Fitting a minibinder to an Arthrobacter DUF6318 protein

The surface this binder covers is a patch of beta strands bordered by loops, one of them the tail of the target chain. The target is a DUF6318 domain-containing protein from Arthrobacter, and the binder is a 64-residue minibinder that lays its first two helices across the patch. All structures and binding effects here are computed predictions, not laboratory measurements.

Target sequence: MSSSPTPSETPTPTPSATYKPASAEGPAENVPLPVMPAEAKVQSKEGLEAFARYWYNLINYGFETGDVEPIKAISGPECAVCKNFYQIVGPGYKNSDWIKGGELVVRSVHSNYVVTPEGLYQVLIQNVQEPLEYFGPGVLYGVHEGYPEPGVQMIEARYTADGWYAEHVVTIEG

Starting binder sequence: MISEEEFAEELGWFILGEKKAKTKESLKKVEWFIEHYLEQADDLTDEQIEKIEEVLEKVREKMK

Predicted starting complex, target first:
């Protein structure tokens, strides 16, 4: 035991986890996991719309980190947008590769909060997507320009005992 | 009664959906979005219903 002013058990400095965005030099680091806001847990029009925004926060987390488990936890197997997303992120993070960019920027969200016969509520989202860059160590494999013109997607969500769940998500195709 | 501002917002989303939808699947989703609203709304004037029905007809024509 040191009797000097040193703290006990060798003070291992606990460096602050500092967010670092992705770059040509490496993947993003210390990306905060989006937290579902309390509003998004409410069974209401406003809650559903907040859930939809949170849903895209989890997609963007997946683009930035390669971790798709959070979005999978709240999305059904028939989510077409998810399936395309998994096919991008999976290869994008294989073998020490990473993605820079690709953020889906939500411009507006609207639900008329009416229920389908199947028990689903529909939400329209207008969004754009920033360009994506596909990196590996020391290499840029390619660039996708993204979708700078606004597109429209629809979430069809069910309220369950565990909160909102995105059973289907589709692009309203142009 | 729905406010003019709320109605304009709702109608605007119906129009946007109709403009964007090109595939049968997308058109069907937009048709449901409009139909379910019309079936459950109870605060619209006849004129407002007619405007919404015009958009719904455009969606249905595209599906043919």
């Amino acid at each position: 035991m040191s009797s000097s002013p040193t703290p006990s058990e060798t003070p291992t400095p606990t460096p602050s986890a500092t967010y670092k965005p992705a770059s040509a030099e490496g993947p993003a680091e210390n990306v905060p996991l989006p937290v579902m806001p309390a509003e998004a847990k409410v069974q209401s029009k406003e809650g559903l719309e907040a859930f939809a925004r949170y849903w895209y926060n989890l997609i963007n987390y997946g683009f930035e980190t390669g971790d798709v488990e959070p979005i999978k936890a709240i999305s059904g197997p028939e989510c077409a947008v998810c399936k395309n997303f998994y096919q991008i992120v999976g290869p994008g993070y294989k073998n020490s590769d990473w993605i820079k960019g690709g953020e889906l920027v939500v411009r507006s969200v609207h639900s008329n909060y009416v229920v389908t016969p199947e028990g689903l509520y529909q939400v329209l989202i207008q969004n754009v997507q920033e360009p994506l860059e596909y990196f590996g160590p020391g290499v840029l494999y390619g660039v996708h320009e993204g979708y700078p013109e606004p597109g429209v997607q629809m979430i069809e969500a069910r309220y369950t005992a565990d909160g909102w769940y995105a059973e289907h998500v589709v692009t309203i195709e142009g | 009664m729905i406010s003019e501002e709320e109605f304009a917002e709702e109608l605007g989303w119906f129009i946007l959906g109709e403009k964007k939808a090109k595939t049968k699947e997308s058109l069907k989703k937009v048709e449901w979005f409009i139909e379910h609203y019309l079936e459950q709304a109870d605060d619209l004037t006849d004129e407002q219903i007619e405007k919404i029905e015009e958009v719904l007809e455009k969606v249905r024509e595209k599906m043919k």

In the starting model, binder W13 and F33 rest on the strands, both touching target L124, while the loop between the two helices meets the target's tail. Each variant is compared with the baseline, meaning the best design so far.

Does K29G+Q40E push the binder's affinity up or down? Down, and by a long way in the prediction. In helix 2, K29 lies against target M154 and forms a salt bridge with E156. Q40, in the following loop, touches target V114 and hydrogen bonds to the backbone of V115. The variant has no reliable docked structure. Glycine removes the salt bridge and tends to loosen helices, but the new charge at 40 may share the blame.

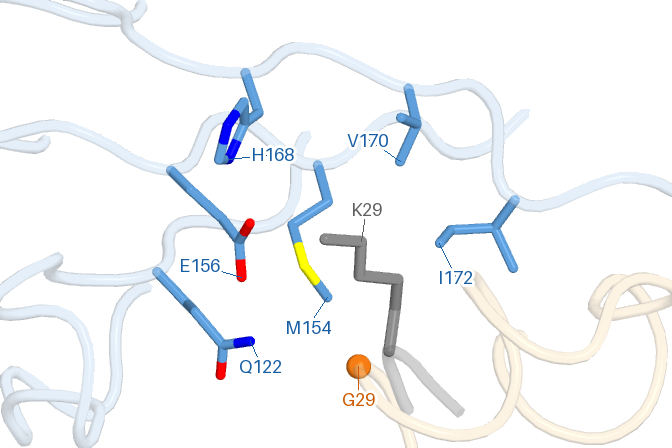
K29G near target M154 and E156, with the old side chain in gray, the new residue in orange and target residues in blue. Here and below, any dashes link polar atoms that lie close in one sampled model; the text goes by what most predictions agree on, which may be fewer bonds.

How does K22L alter the interaction? It is predicted to be greatly diminished. K22 sits in the loop between the helices, against target G174, and with leucine there the binder cannot be placed with confidence. Lysine may suit this spot because the target's tail is acidic.

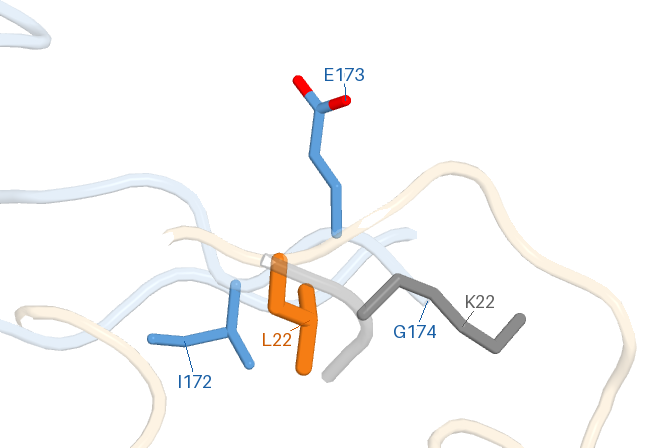
K22L beside target I172, E173 and G174.

What is the expected affinity change for E9Y? A large decrease. E9, in helix 1, only grazes target H110, yet replacing its charge with an aromatic ring leaves the binding mode uncertain. So light a contact does not explain the drop.

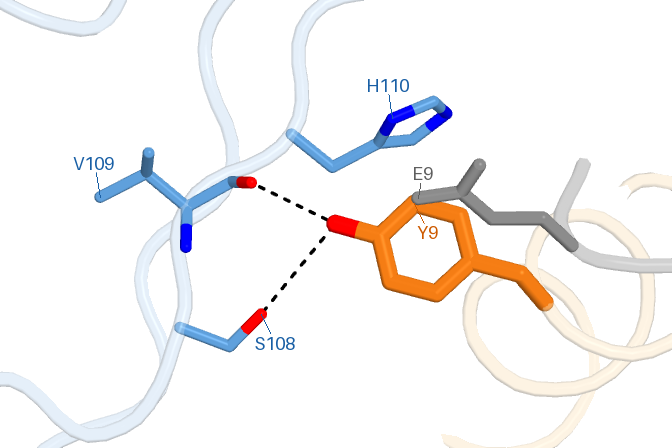
E9Y beside target S108, V109 and H110.

Were the binder to carry V30L, how would it fare? Far worse than the baseline, the prediction says. V30, in helix 2, nestles against target I172, and the leucine variant finds no convincing fit. Both side chains are hydrophobic, so the likely problem is shape: leucine reaches farther and may not have room.

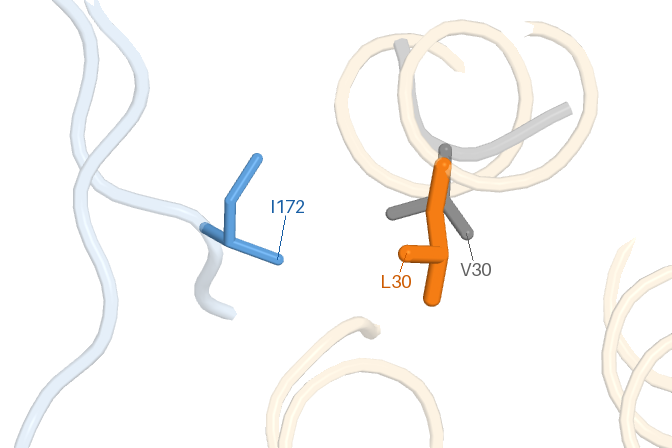
V30L beside target I172.

I need a binder at least as good as the baseline. Does T23Y clear that bar? No, its predicted binding falls short. Loop residue T23 just brushes target E173, whereas tyrosine lies against E173 and G174 and hydrogen bonds to the G174 backbone. The added contacts do not explain the loss, though gripping a potentially mobile chain end may be worth little.

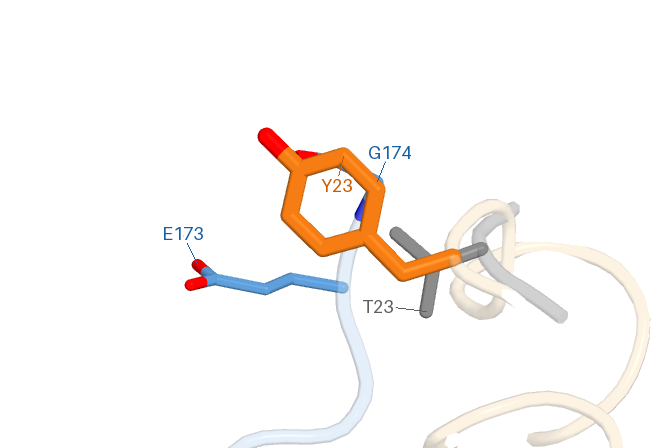
T23Y beside target E173 and G174.

Does K20I+A21D leave binding unchanged? No, modelled binding falls sharply. K20, at the end of helix 1, hydrogen bonds to the backbone of target P150 and leans on V152. Loop residue A21 skims target I172 and E173. No dependable complex emerges for the variant. Isoleucine's side chain cannot make that hydrogen bond, and aspartate may repel E173, so either swap could be responsible.

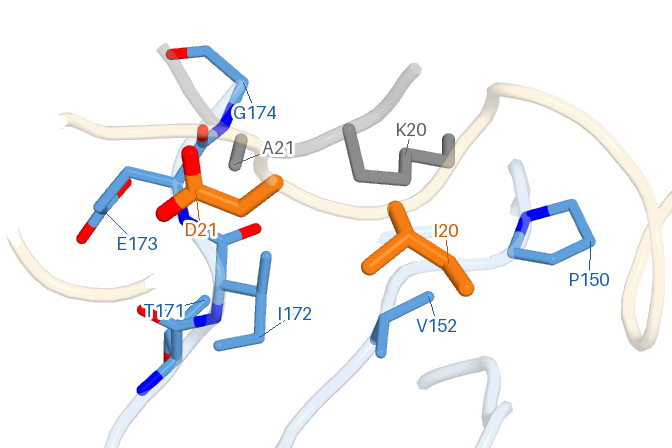
K20I+A21D laid onto the earlier design's pose, near target P150, V152, I172 and E173.

Would you expect A21F to move affinity up or down? The computed answer is steeply down. Alanine's light touch on target I172 and E173 gives way to a binder with no clear placement. Together with the previous variant, this suggests that the loop has little room at position 21.

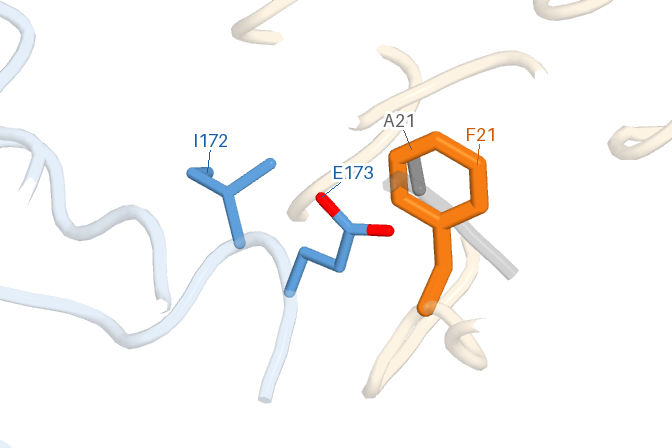
A21F beside target I172 and E173.

What does H36V do to the interaction? It enhances it in the prediction, and this variant becomes the baseline. H36, in helix 2, rests on target T116 and P117, while valine settles against V114 and T116. Binder W32 also gains contact with T116, although W13 loses target V109 and F33 loses a backbone hydrogen bond to target N112. A compact hydrophobic side chain may fit this target loop better than a polar ring.

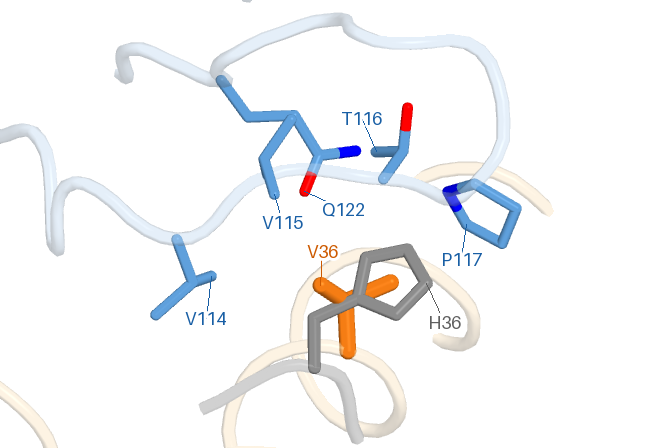
H36V beside target V114, T116 and P117.

What change in affinity is expected for W13Y+S26H? A large decrease. In the baseline, helix 1's W13 spreads over target S108, H110, L124 and Q126. Helix 2's S26 touches target I172 and hydrogen bonds to the backbone of T171 and E173. The variant cannot be docked reliably. Tyrosine covers less surface than tryptophan, and histidine may be too bulky for serine's close approach, but their effects cannot be separated.

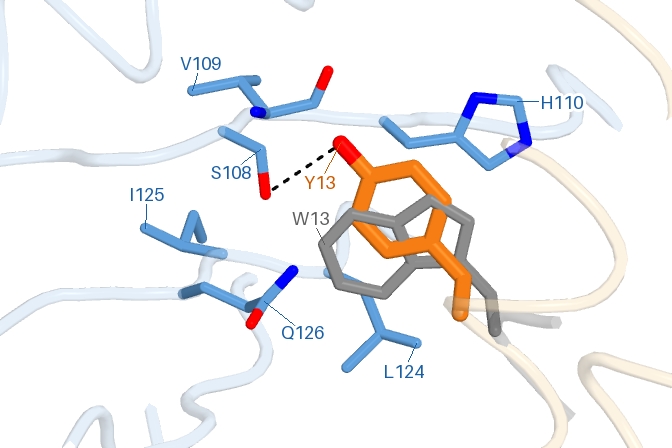
W13Y beside target S108, H110, L124 and Q126.

How would a binder carrying L16Y+Q40M fare against the baseline? It is predicted to do much worse. L16, in helix 1, sits against target Q126 and V152, and Q40 bonds to the backbone of target V115. Where the variant would sit is unclear. Tyrosine may crowd the strands, and methionine gives up the amide that makes the hydrogen bond; either could matter.

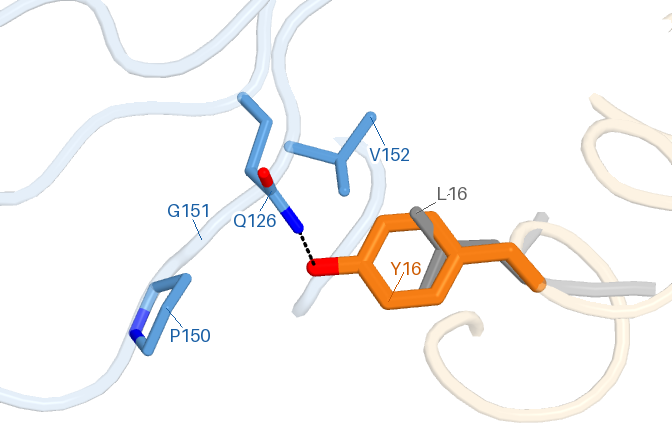
L16Y beside target Q126, P150 and V152.

Is W32R at least as good as the baseline? Yes, it surpasses it in predicted binding and is carried forward with H36V. In helix 2, tryptophan presses on target T116 and P117, whereas arginine only brushes those two, E118 and Q122. Binder E10 also gains a hydrogen bond to target N112. A positive charge near the acidic E118 may help, though no salt bridge appears.

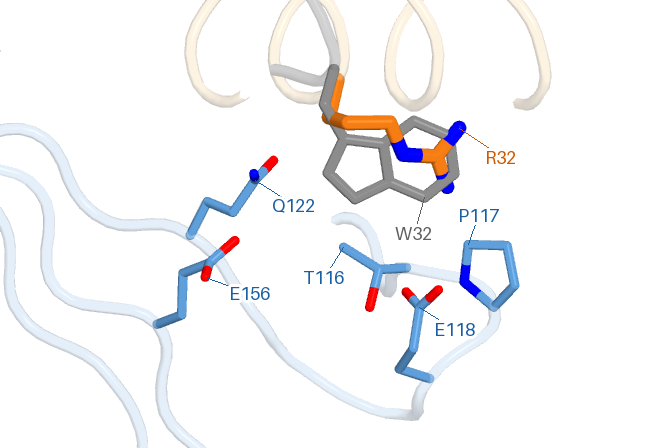
W32R beside target T116, P117, E118 and Q122.

Does binding stay the same with L16F? No, it drops a great deal in the model. Phenylalanine touches target Q126 and V152 just as leucine does, but binder K22 loses its backbone-to-backbone hydrogen bond with target E173 and its contact with G174. The ring may nudge the nearby loop off the tail. Excess bulk would also fit the earlier result with tyrosine here.

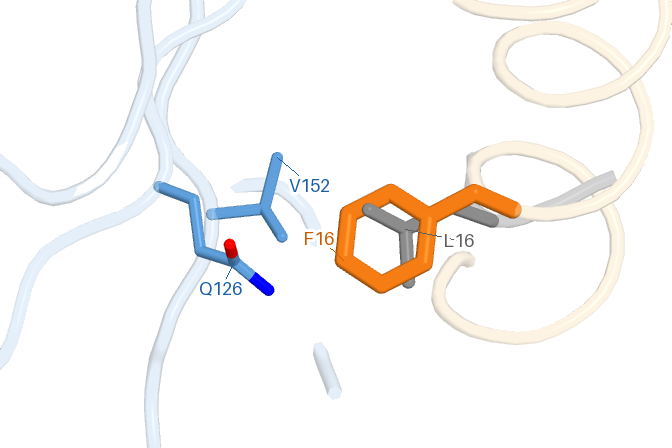
L16F beside target Q126 and V152.

Which way does E25H+K29R push affinity? Down, as computed. Both swaps are in helix 2. E25 grazes target V170, and histidine makes no lasting contact. Arginine keeps lysine's salt bridge to target E156 and its contacts with M154 and V170, and adds H168. Binder S26 gains a hydrogen bond to the backbone of target I172, but K20 and K22 both lose hold of target G174. That looser grip on the chain end may be the cost, and either swap could cause it.

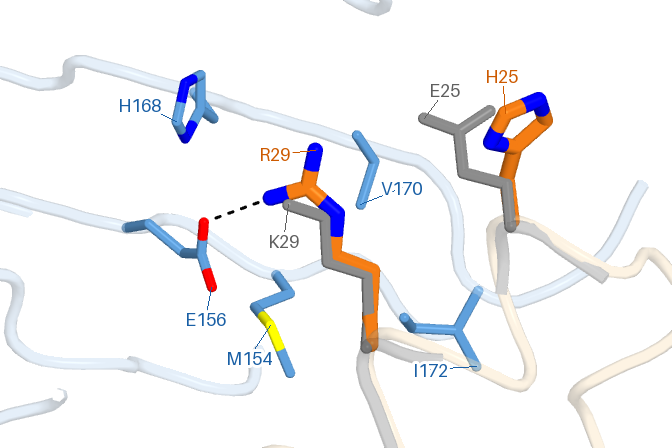
E25H+K29R beside target M154, E156, H168 and V170.

How does Y37R change the interaction? It is predicted to strengthen it, so Y37R joins the baseline. Both side chains reach from helix 2 to target N112. Binder W13 regains target V109 and S26 settles against target E173, while E10 lets go of target H110 and loses its hydrogen bond to N112. The local contact does not explain the gain, which may come from these adjustments elsewhere.

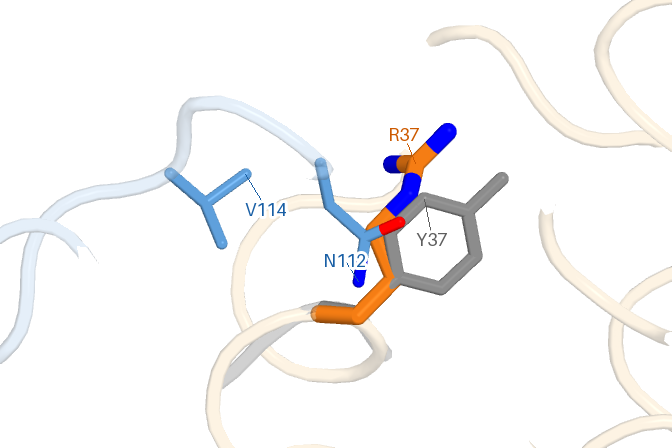
Y37R beside target N112 and V114.

What is the expected affinity change for E10Q+F14M? An increase, and both swaps are kept. In helix 1, glutamine retains glutamate's contact with target N112, while methionine touches N112 more lightly than phenylalanine does. Binder K29 also picks up contact with target M154. Removing a charge or trading a rigid ring for a flexible chain could ease the fit, but neither swap can be credited alone.

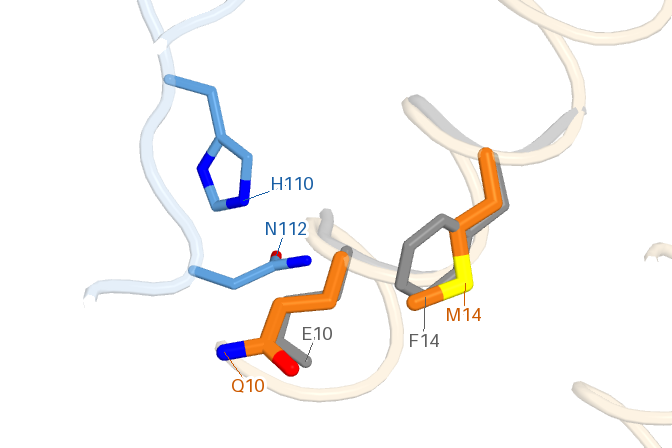
E10Q+F14M beside target H110 and N112.

Were the binder to carry Q10R, how would it compare? Its predicted binding is far weaker than the baseline's. Glutamine rests on target N112, but arginine only skims target K45 and H110, and the binder shifts. K29 gains packing against target E156, and F33 a backbone hydrogen bond to N112. Meanwhile, binder E9, V36 and R37 lose their contacts with target H110, T116 and N112, respectively. A long, positive side chain near K45 may unsettle the whole arrangement.

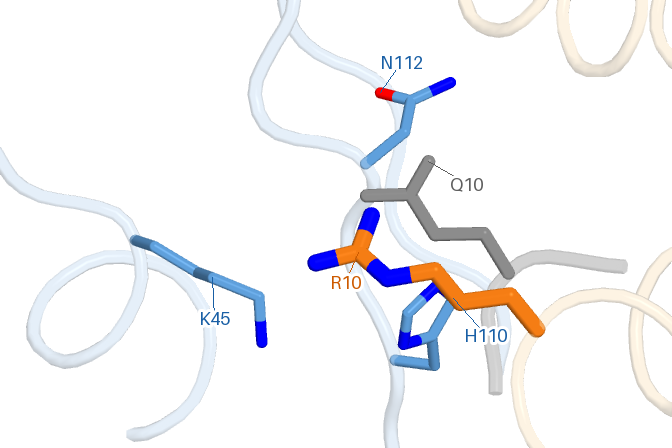
Q10R beside target K45, H110 and N112.

The best design in the series carries E10Q+F14M+W32R+H36V+Y37R. It is predicted to bind far better than the start, with a confidently modelled interface.

Final binder sequence: MISEEEFAEQLGWMILGEKKAKTKESLKKVERFIEVRLEQADDLTDEQIEKIEEVLEKVREKMK

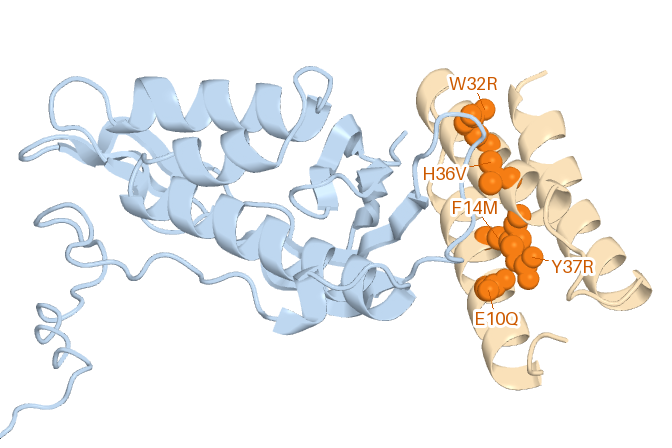
The whole final complex, with the target in pale blue, the binder in pale orange and side chains that differ from the start as orange spheres.

The predictions favor a binder with a closely fitted hydrophobic center: aromatic W13 and F33 over the strands around target L124, leucine at 16 against target V152, and valine at 30 against target I172. Polar links surround that center. Binder K20, S26 and Q40 hydrogen bond to the target's backbone, and K29 pairs with target E156, although these four are only swapped in pairs with other changes. At the target's tail, the preferred binder loop keeps A21, K22 and T23. Along the target loop from N112 to E118, the predictions favor compact valine at 36, arginines at 32 and 37, and glutamine at 10 together with methionine at 14.

They argue against extra bulk at binder positions 16, 21, 23 and 30, and against leucine at 22, tyrosine at 9 and arginine at 10. On this surface, a side chain that touches more of the target is not necessarily favored, so judge each swap by what happens across the whole interface.